Client: My target is a glutaredoxin domain-containing protein from Nonlabens: MKSLFVLLFLFTRALAFSQTETSTQQETQLIVYGIDDCHYCHDSRALLDKNKVEYTFYDVDTNVAKRKEMIEGLKAASIDLKNLNMPVIKKSGRYLINDGDFDQFLEKLIPFTKDHVSKS

The starting minibinder is: SREELEFLLAYAEELLEVLEAEDPSKIVIKYIHDEFREVAGDNRRDVDRFIYDLLEVEGSYENMREVAKKFIEKLKRKL

In silico complex, binder last:
Amino acid sequence: MKSLFVLLFLFTRALAFSQTETSTQQETQLIVYGIDDCHYCHDSRALLDKNKVEYTFYDVDTNVAKRKEMIEGLKAASIDLKNLNMPVIKKSGRYLINDGDFDQFLEKLIPFTKDHVSKS
Amino acid sequence: SREELEFLLAYAEELLEVLEAEDPSKIVIKYIHDEFREVAGDNRRDVDRFIYDLLEVEGSYENMREVAKKFIEKLKRKL
């Protein structure tokens, strides 16, 4: 009879452990909006690849739906569109933009991707 | 309809604001062109002519601003 209590305790602990990490973040996907023939976009993707960062790339020159998604998301985040350059990086509703200083953009890119899962 | 004209006017004013930037984003301009087509409705011929006129002066932001200003004036007269 006492062995049944030990098994119940271990089972309960395993359930609690497994649910905490999974329930908080499905928004960790990194999205790269860019253009296939864009040198900045190639350099950005090369840096992400070198650092083994997973991402989804959308070509906003040819993909109307993703162009609209990107622009309307930036507007909703109150980001100025007047001098917007490619690429645009999105993670968890936050954006990293290329505002004309591409060297500084690249310096920020990997730290931006390390914006970890938030505990809720 | 009046609602369609109001959307077109808002997008035309947004386009003019974007064209005042030092280096306007071609992707943002392309987005605004898509939105003109989406909301054209009964104004399709005027919108198609406007987009055609913009493309004819592509490469001159000053001339594109003038085309947009003329279109804004036309929309305001219809409202």

How does it sit?

Consultant: Every structure and binding outcome here is computed, not measured. The binder's second helix lays Ile27, Val28 and Tyr31 against the target's helix and neighbouring loops. Binder Lys30, Asp34 and Glu35 pair with target Asp61, Arg67 and Lys68, respectively. From the first helix, Glu14 and Glu17 reach target Lys75 and Lys82.

Client: Which binds more tightly, E14D/D23S/V28W or the starting design?

Consultant: The starting design, by a wide predicted margin. The variant has no reliable pose. Tryptophan may crowd target Leu81 and Leu84, where valine fitted, and the shorter aspartate may miss target Lys75.

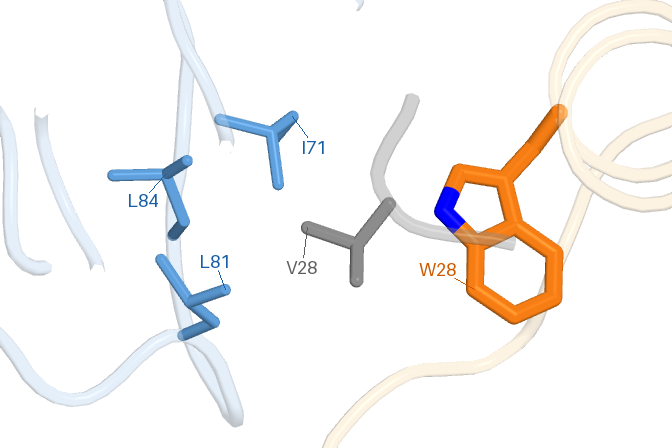
V28W laid onto the earlier pose near target Ile71, Leu81 and Leu84, with the old side chain gray, the new orange and target residues blue. Throughout, dashed lines are the polar contacts of just the one model drawn; only those that persist from model to model count as bonds in the text.

Client: Your verdict on K30H/Y31I/D34G?

Consultant: Far looser in the prediction, with no dependable placement. The binder gives up its salt bridges to target Asp61 and Arg67, plus the tyrosine that covers target Ile71 and hydrogen-bonds to Glu72. Any of these losses could matter.

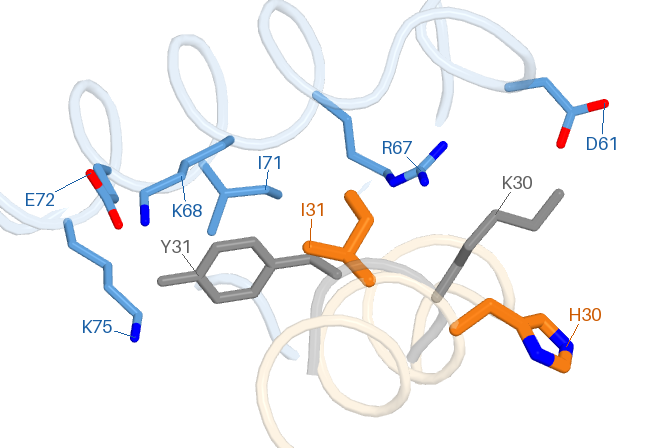
Y31I and K30H laid onto the earlier pose near target Asp61, Arg67, Ile71 and Glu72.

Client: Weaker or stronger with E17A/F36L?

Consultant: Predicted stronger, so it becomes the incumbent, the design to beat. Binder position 17 loses its salt bridge to target Lys82, and position 36 has no lasting contact before or after. Binder Asp23 gains a backbone hydrogen bond to target Asn83, so the loop may settle better.

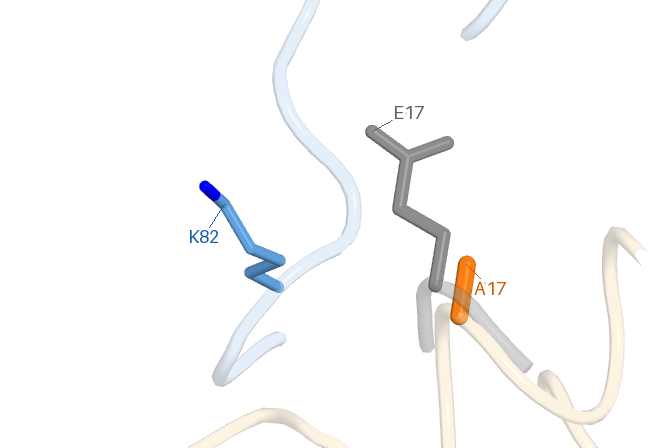
E17A beside target Lys82.

Client: How does V28T/E73A compare with the incumbent?

Consultant: The incumbent is predicted far tighter, and the variant finds no convincing pose. Threonine puts a hydroxyl where valine touched target Leu81, while binder Glu73 had no stable contact to lose. The contacts leave so large a drop unexplained.

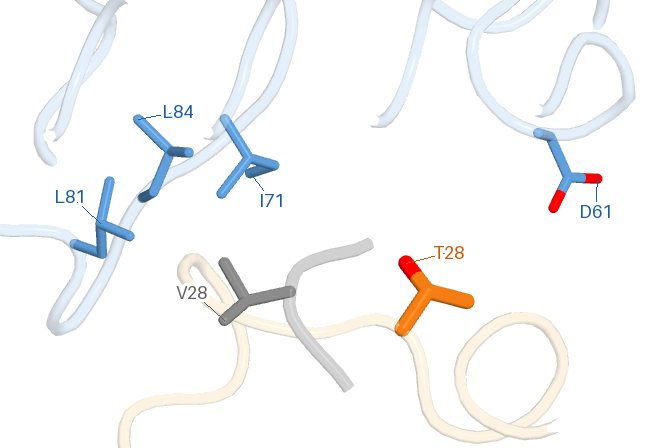
V28T laid onto the earlier pose near target Ile71, Leu81 and Leu84.

Client: Tighter, looser or the same with E14I/K30E?

Consultant: Much looser, as modelled, with no trustworthy pose. Isoleucine cannot pair with target Lys75, and glutamate brings a negative charge toward target Asp61, which plausibly turns attraction into repulsion.

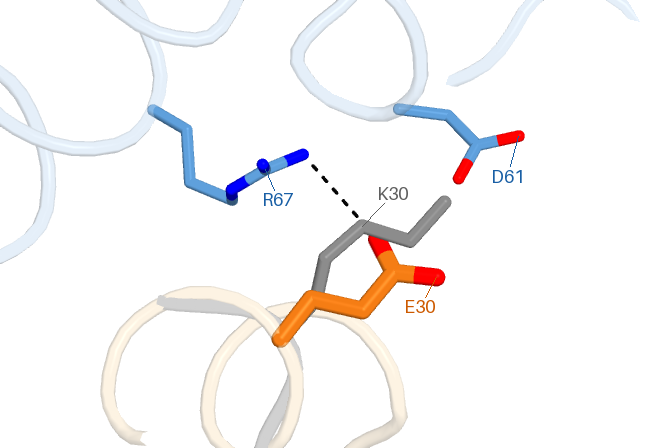
K30E near target Asp61 and Arg67.

Client: Is I27L/V28L weaker or stronger?

Consultant: Predicted weaker. Binder Leu27 trades target Ile35 and Asp61 for Met86, and Leu28 adds target Ile71. Meanwhile, the binder's loop loses contacts with target Lys82, Asn83 and Leu84. Both replacements stay hydrophobic, so their shape may be displacing the loop.

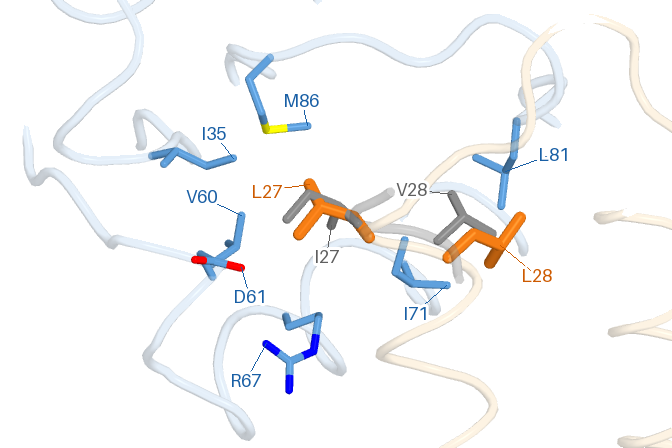
I27L and V28L among target Ile35, Val60, Ile71, Leu81 and Met86.

Client: Which holds better, A21G/K30Q/D34L or the incumbent?

Consultant: The incumbent is expected to, by far. The variant's placement is uncertain. Neutral side chains cannot form the salt bridges to target Asp61 and Arg67, and glycine removes the methyl group resting on target Lys82.

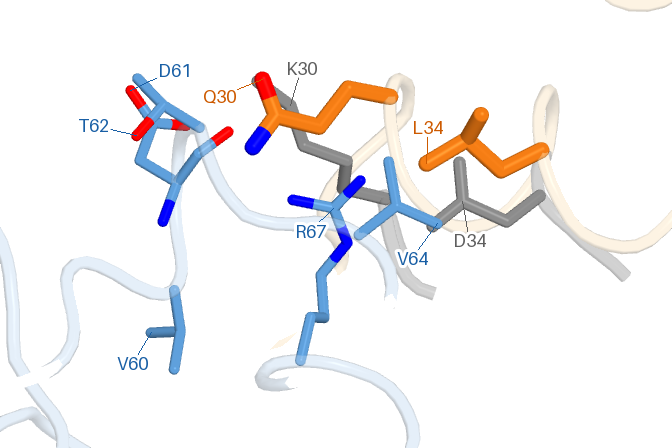
K30Q and D34L laid onto the earlier pose near target Asp61 and Arg67.

Client: What is the verdict on E14W/I27W/V28F?

Consultant: Far looser by prediction, without a credible pose. Large rings may not fit where binder Ile27 met target Ile35 and Val60, or where Val28 met target Leu81. The charge partner for target Lys75 also goes.

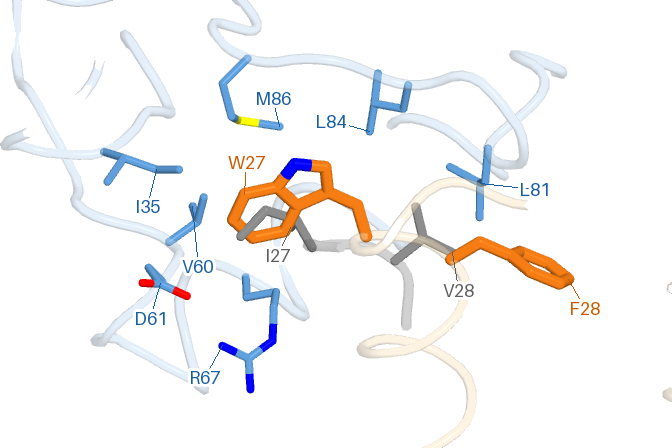
I27W and V28F near target Ile35, Val60, Leu81 and Leu84.

Client: Does D23S/V28T/H33Y come out weaker or stronger?

Consultant: Stronger in the prediction, making it the incumbent. Binder Thr28 still touches target Leu81 and now hydrogen-bonds to its backbone. Ser23 keeps the backbone bond to target Asn83, and Tyr33 makes no lasting contact. Binder Val18 and Ser25 gain contacts with target Lys82, and Glu38 pairs with target Lys68. Threonine seems to add a bond without adding bulk, but it also appeared in a much weaker variant, so credit belongs to the combination.

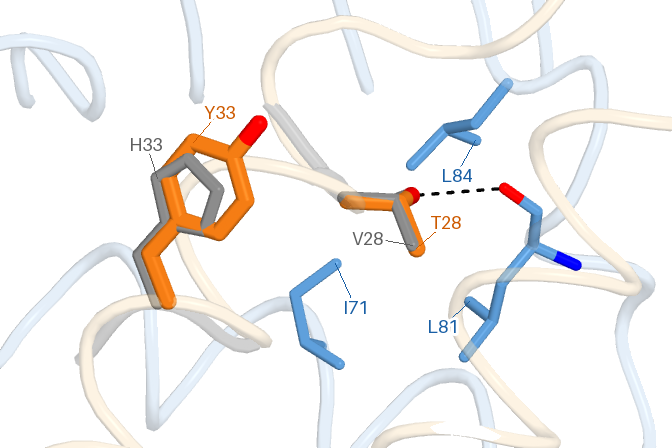
V28T and H33Y, with target Ile71, Leu81 and Leu84.

Client: Which is tighter, E22G/D34E or the incumbent?

Consultant: The incumbent, as computed. The variant keeps both the backbone bond to target Asn83 and the salt bridge to target Arg67, so contacts do not explain it. Extra flexibility from glycine or the longer glutamate might be the cost.

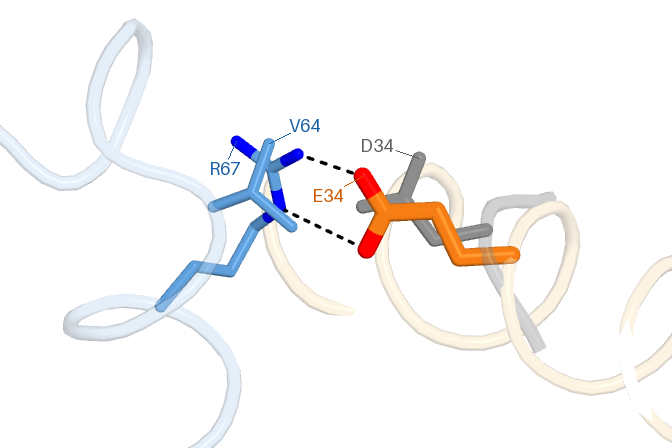
D34E near target Val64 and Arg67.

Client: Give a verdict on I27L/D34M.

Consultant: Predicted far looser. Binder Leu27 leaves target Ile35, Val60, Asp61 and Arg67, touching only Asn85 and Met86. Met34 lies against target Arg67 but cannot pair with its charge. Binder Lys30 and Tyr31 also lose contacts, suggesting that the helix shifts.

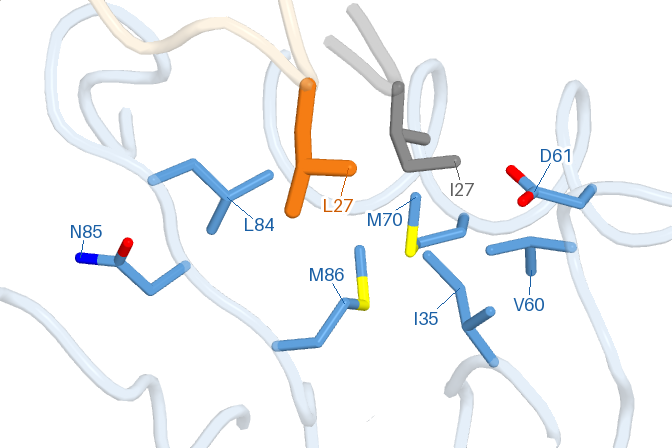
I27L among target Ile35, Val60, Asn85 and Met86.

Client: Stronger or weaker with V18A/S25G/Y31K?

Consultant: Much weaker, as modelled, with no settled pose. Lysine replaces the binder's broad aromatic contact with a positive charge beside target Arg67 and Lys68, a likely mismatch. The smaller residues also offer less surface to target Lys82 and Leu84.

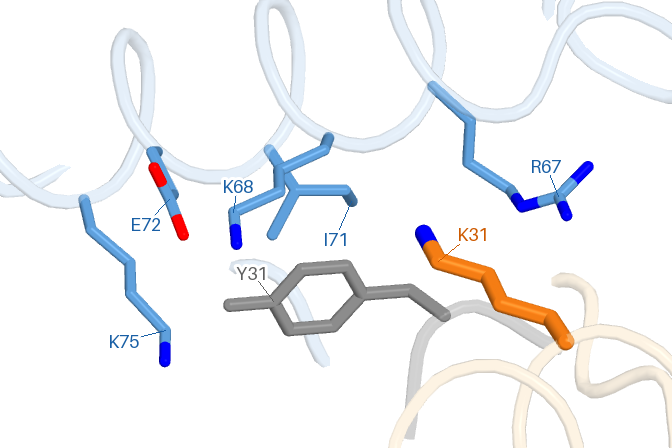
Y31K laid onto the earlier pose near target Arg67, Lys68, Ile71 and Glu72.

Client: How does E13Q/R49K/E73A compare with the incumbent?

Consultant: They look equivalent in the prediction, so the incumbent stays. None of these binder positions holds a contact with the target, before or after. E73A seems tolerable here, so its earlier poor showing may depend on context.

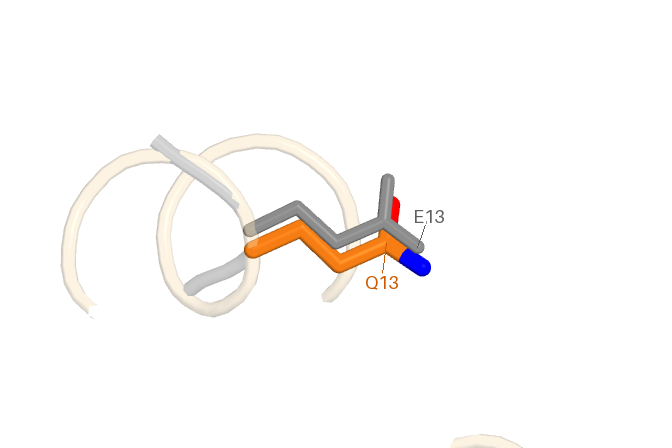
E13Q, with no target residue close enough to draw.

Client: Tighter or looser with S25F/K30S?

Consultant: Predicted far looser. Binder Phe25 reaches target Met70, Ile71, Asn85 and Met86, but the hydrogen bonds serine made to the backbone of target Lys82 and Leu84 vanish. Ser30 no longer binds target Asp61, and binder Thr28 loses its hydrogen bond too. Added hydrophobic contact apparently cannot repay these losses.

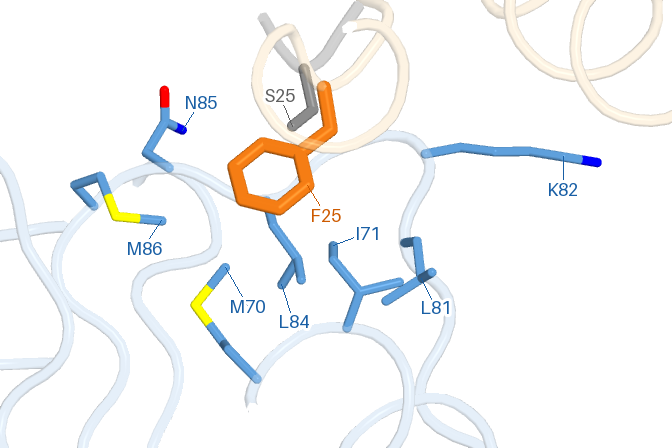
S25F among target Met70, Ile71, Lys82, Leu84 and Met86.

Client: Is E14Y/A17V/E22H weaker or stronger?

Consultant: Expected to be far weaker, with no reliable pose. Tyrosine removes the salt bridge to target Lys75, and valine adds bulk near target Lys82. Binder position 22 bonded through its backbone, so histidine's role is unclear.

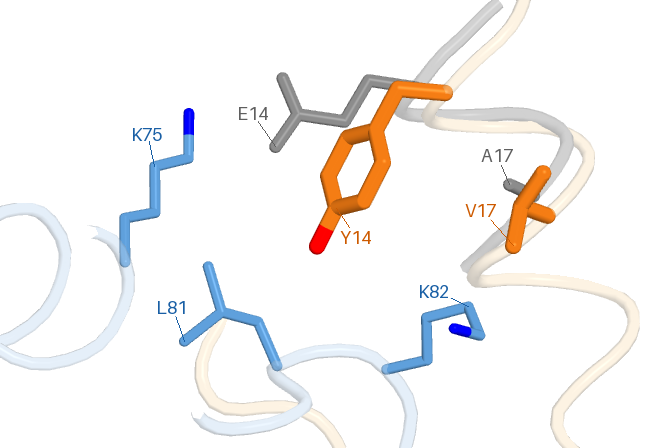
E14Y and A17V laid onto the earlier pose near target Lys75, Leu81 and Lys82.

Client: Which binds more tightly, I27Q/K30R or the incumbent?

Consultant: The incumbent, by a large computed margin. Binder Arg30 preserves lysine's bonds to target Asp61. Gln27 adds a hydrogen bond there but loses target Ile35 and Arg67, and binder Tyr31 also slips off Arg67. A polar group in isoleucine's largely hydrophobic seat is a plausible cause, though arginine's bulk may contribute.

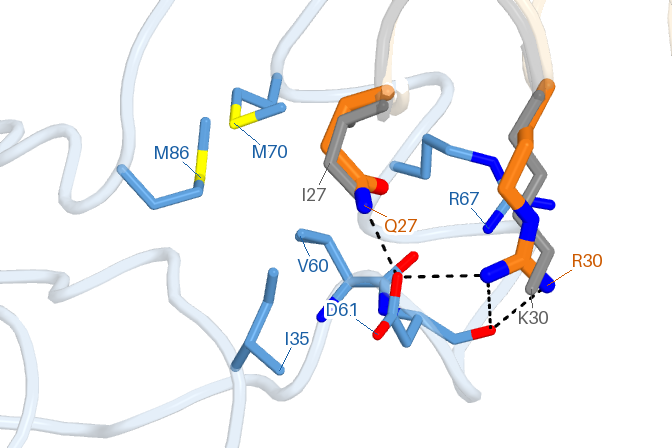
I27Q and K30R near target Ile35, Val60, Asp61, Arg67 and Met86.

Client: Which design is best overall?

Consultant: The one carrying E17A/F36L and D23S/V28T/H33Y. It has a confidently modelled interface and is predicted to bind far better than the start: SREELEFLLAYAEELLAVLEAESPSKITIKYIYDELREVAGDNRRDVDRFIYDLLEVEGSYENMREVAKKFIEKLKRKL

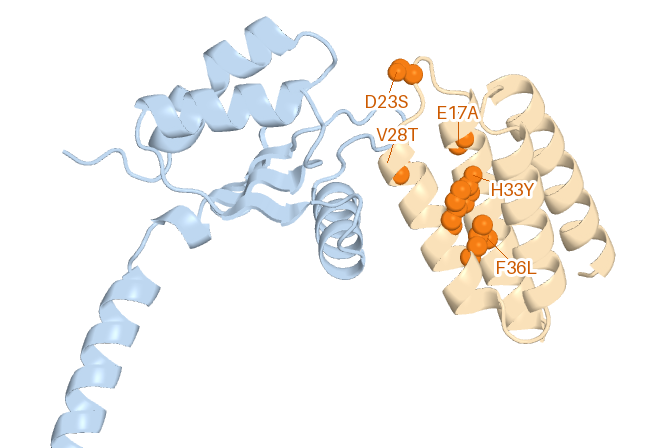
The final complex, with the target pale blue, the binder pale orange and side chains that differ from the start as orange spheres.

Client: So what does this target want from a binder?

Consultant: The predictions favor a close-fitting second helix with Ile27 against target Ile35, Val60 and Met86, a compact Thr28 bonding to the backbone of target Leu81, and aromatic Tyr31 across target Ile71 and Glu72. In the binder's loop, they favor small Ala21 and Ser25, with backbone hydrogen bonds along target Lys82 to Leu84.

Around that core, they favor matched charges: binder Lys30 for target Asp61, Asp34 for Arg67, Glu14 for Lys75, and Glu35 and Glu38 for Lys68. The salt bridge from binder position 17 appears dispensable.

They disfavor large rings at binder positions 25, 27 and 28, leucine or glutamine at 27, and replacing Glu14, Lys30, Tyr31 or Asp34. Because replacements always came in groups, these preferences for individual positions remain inferences.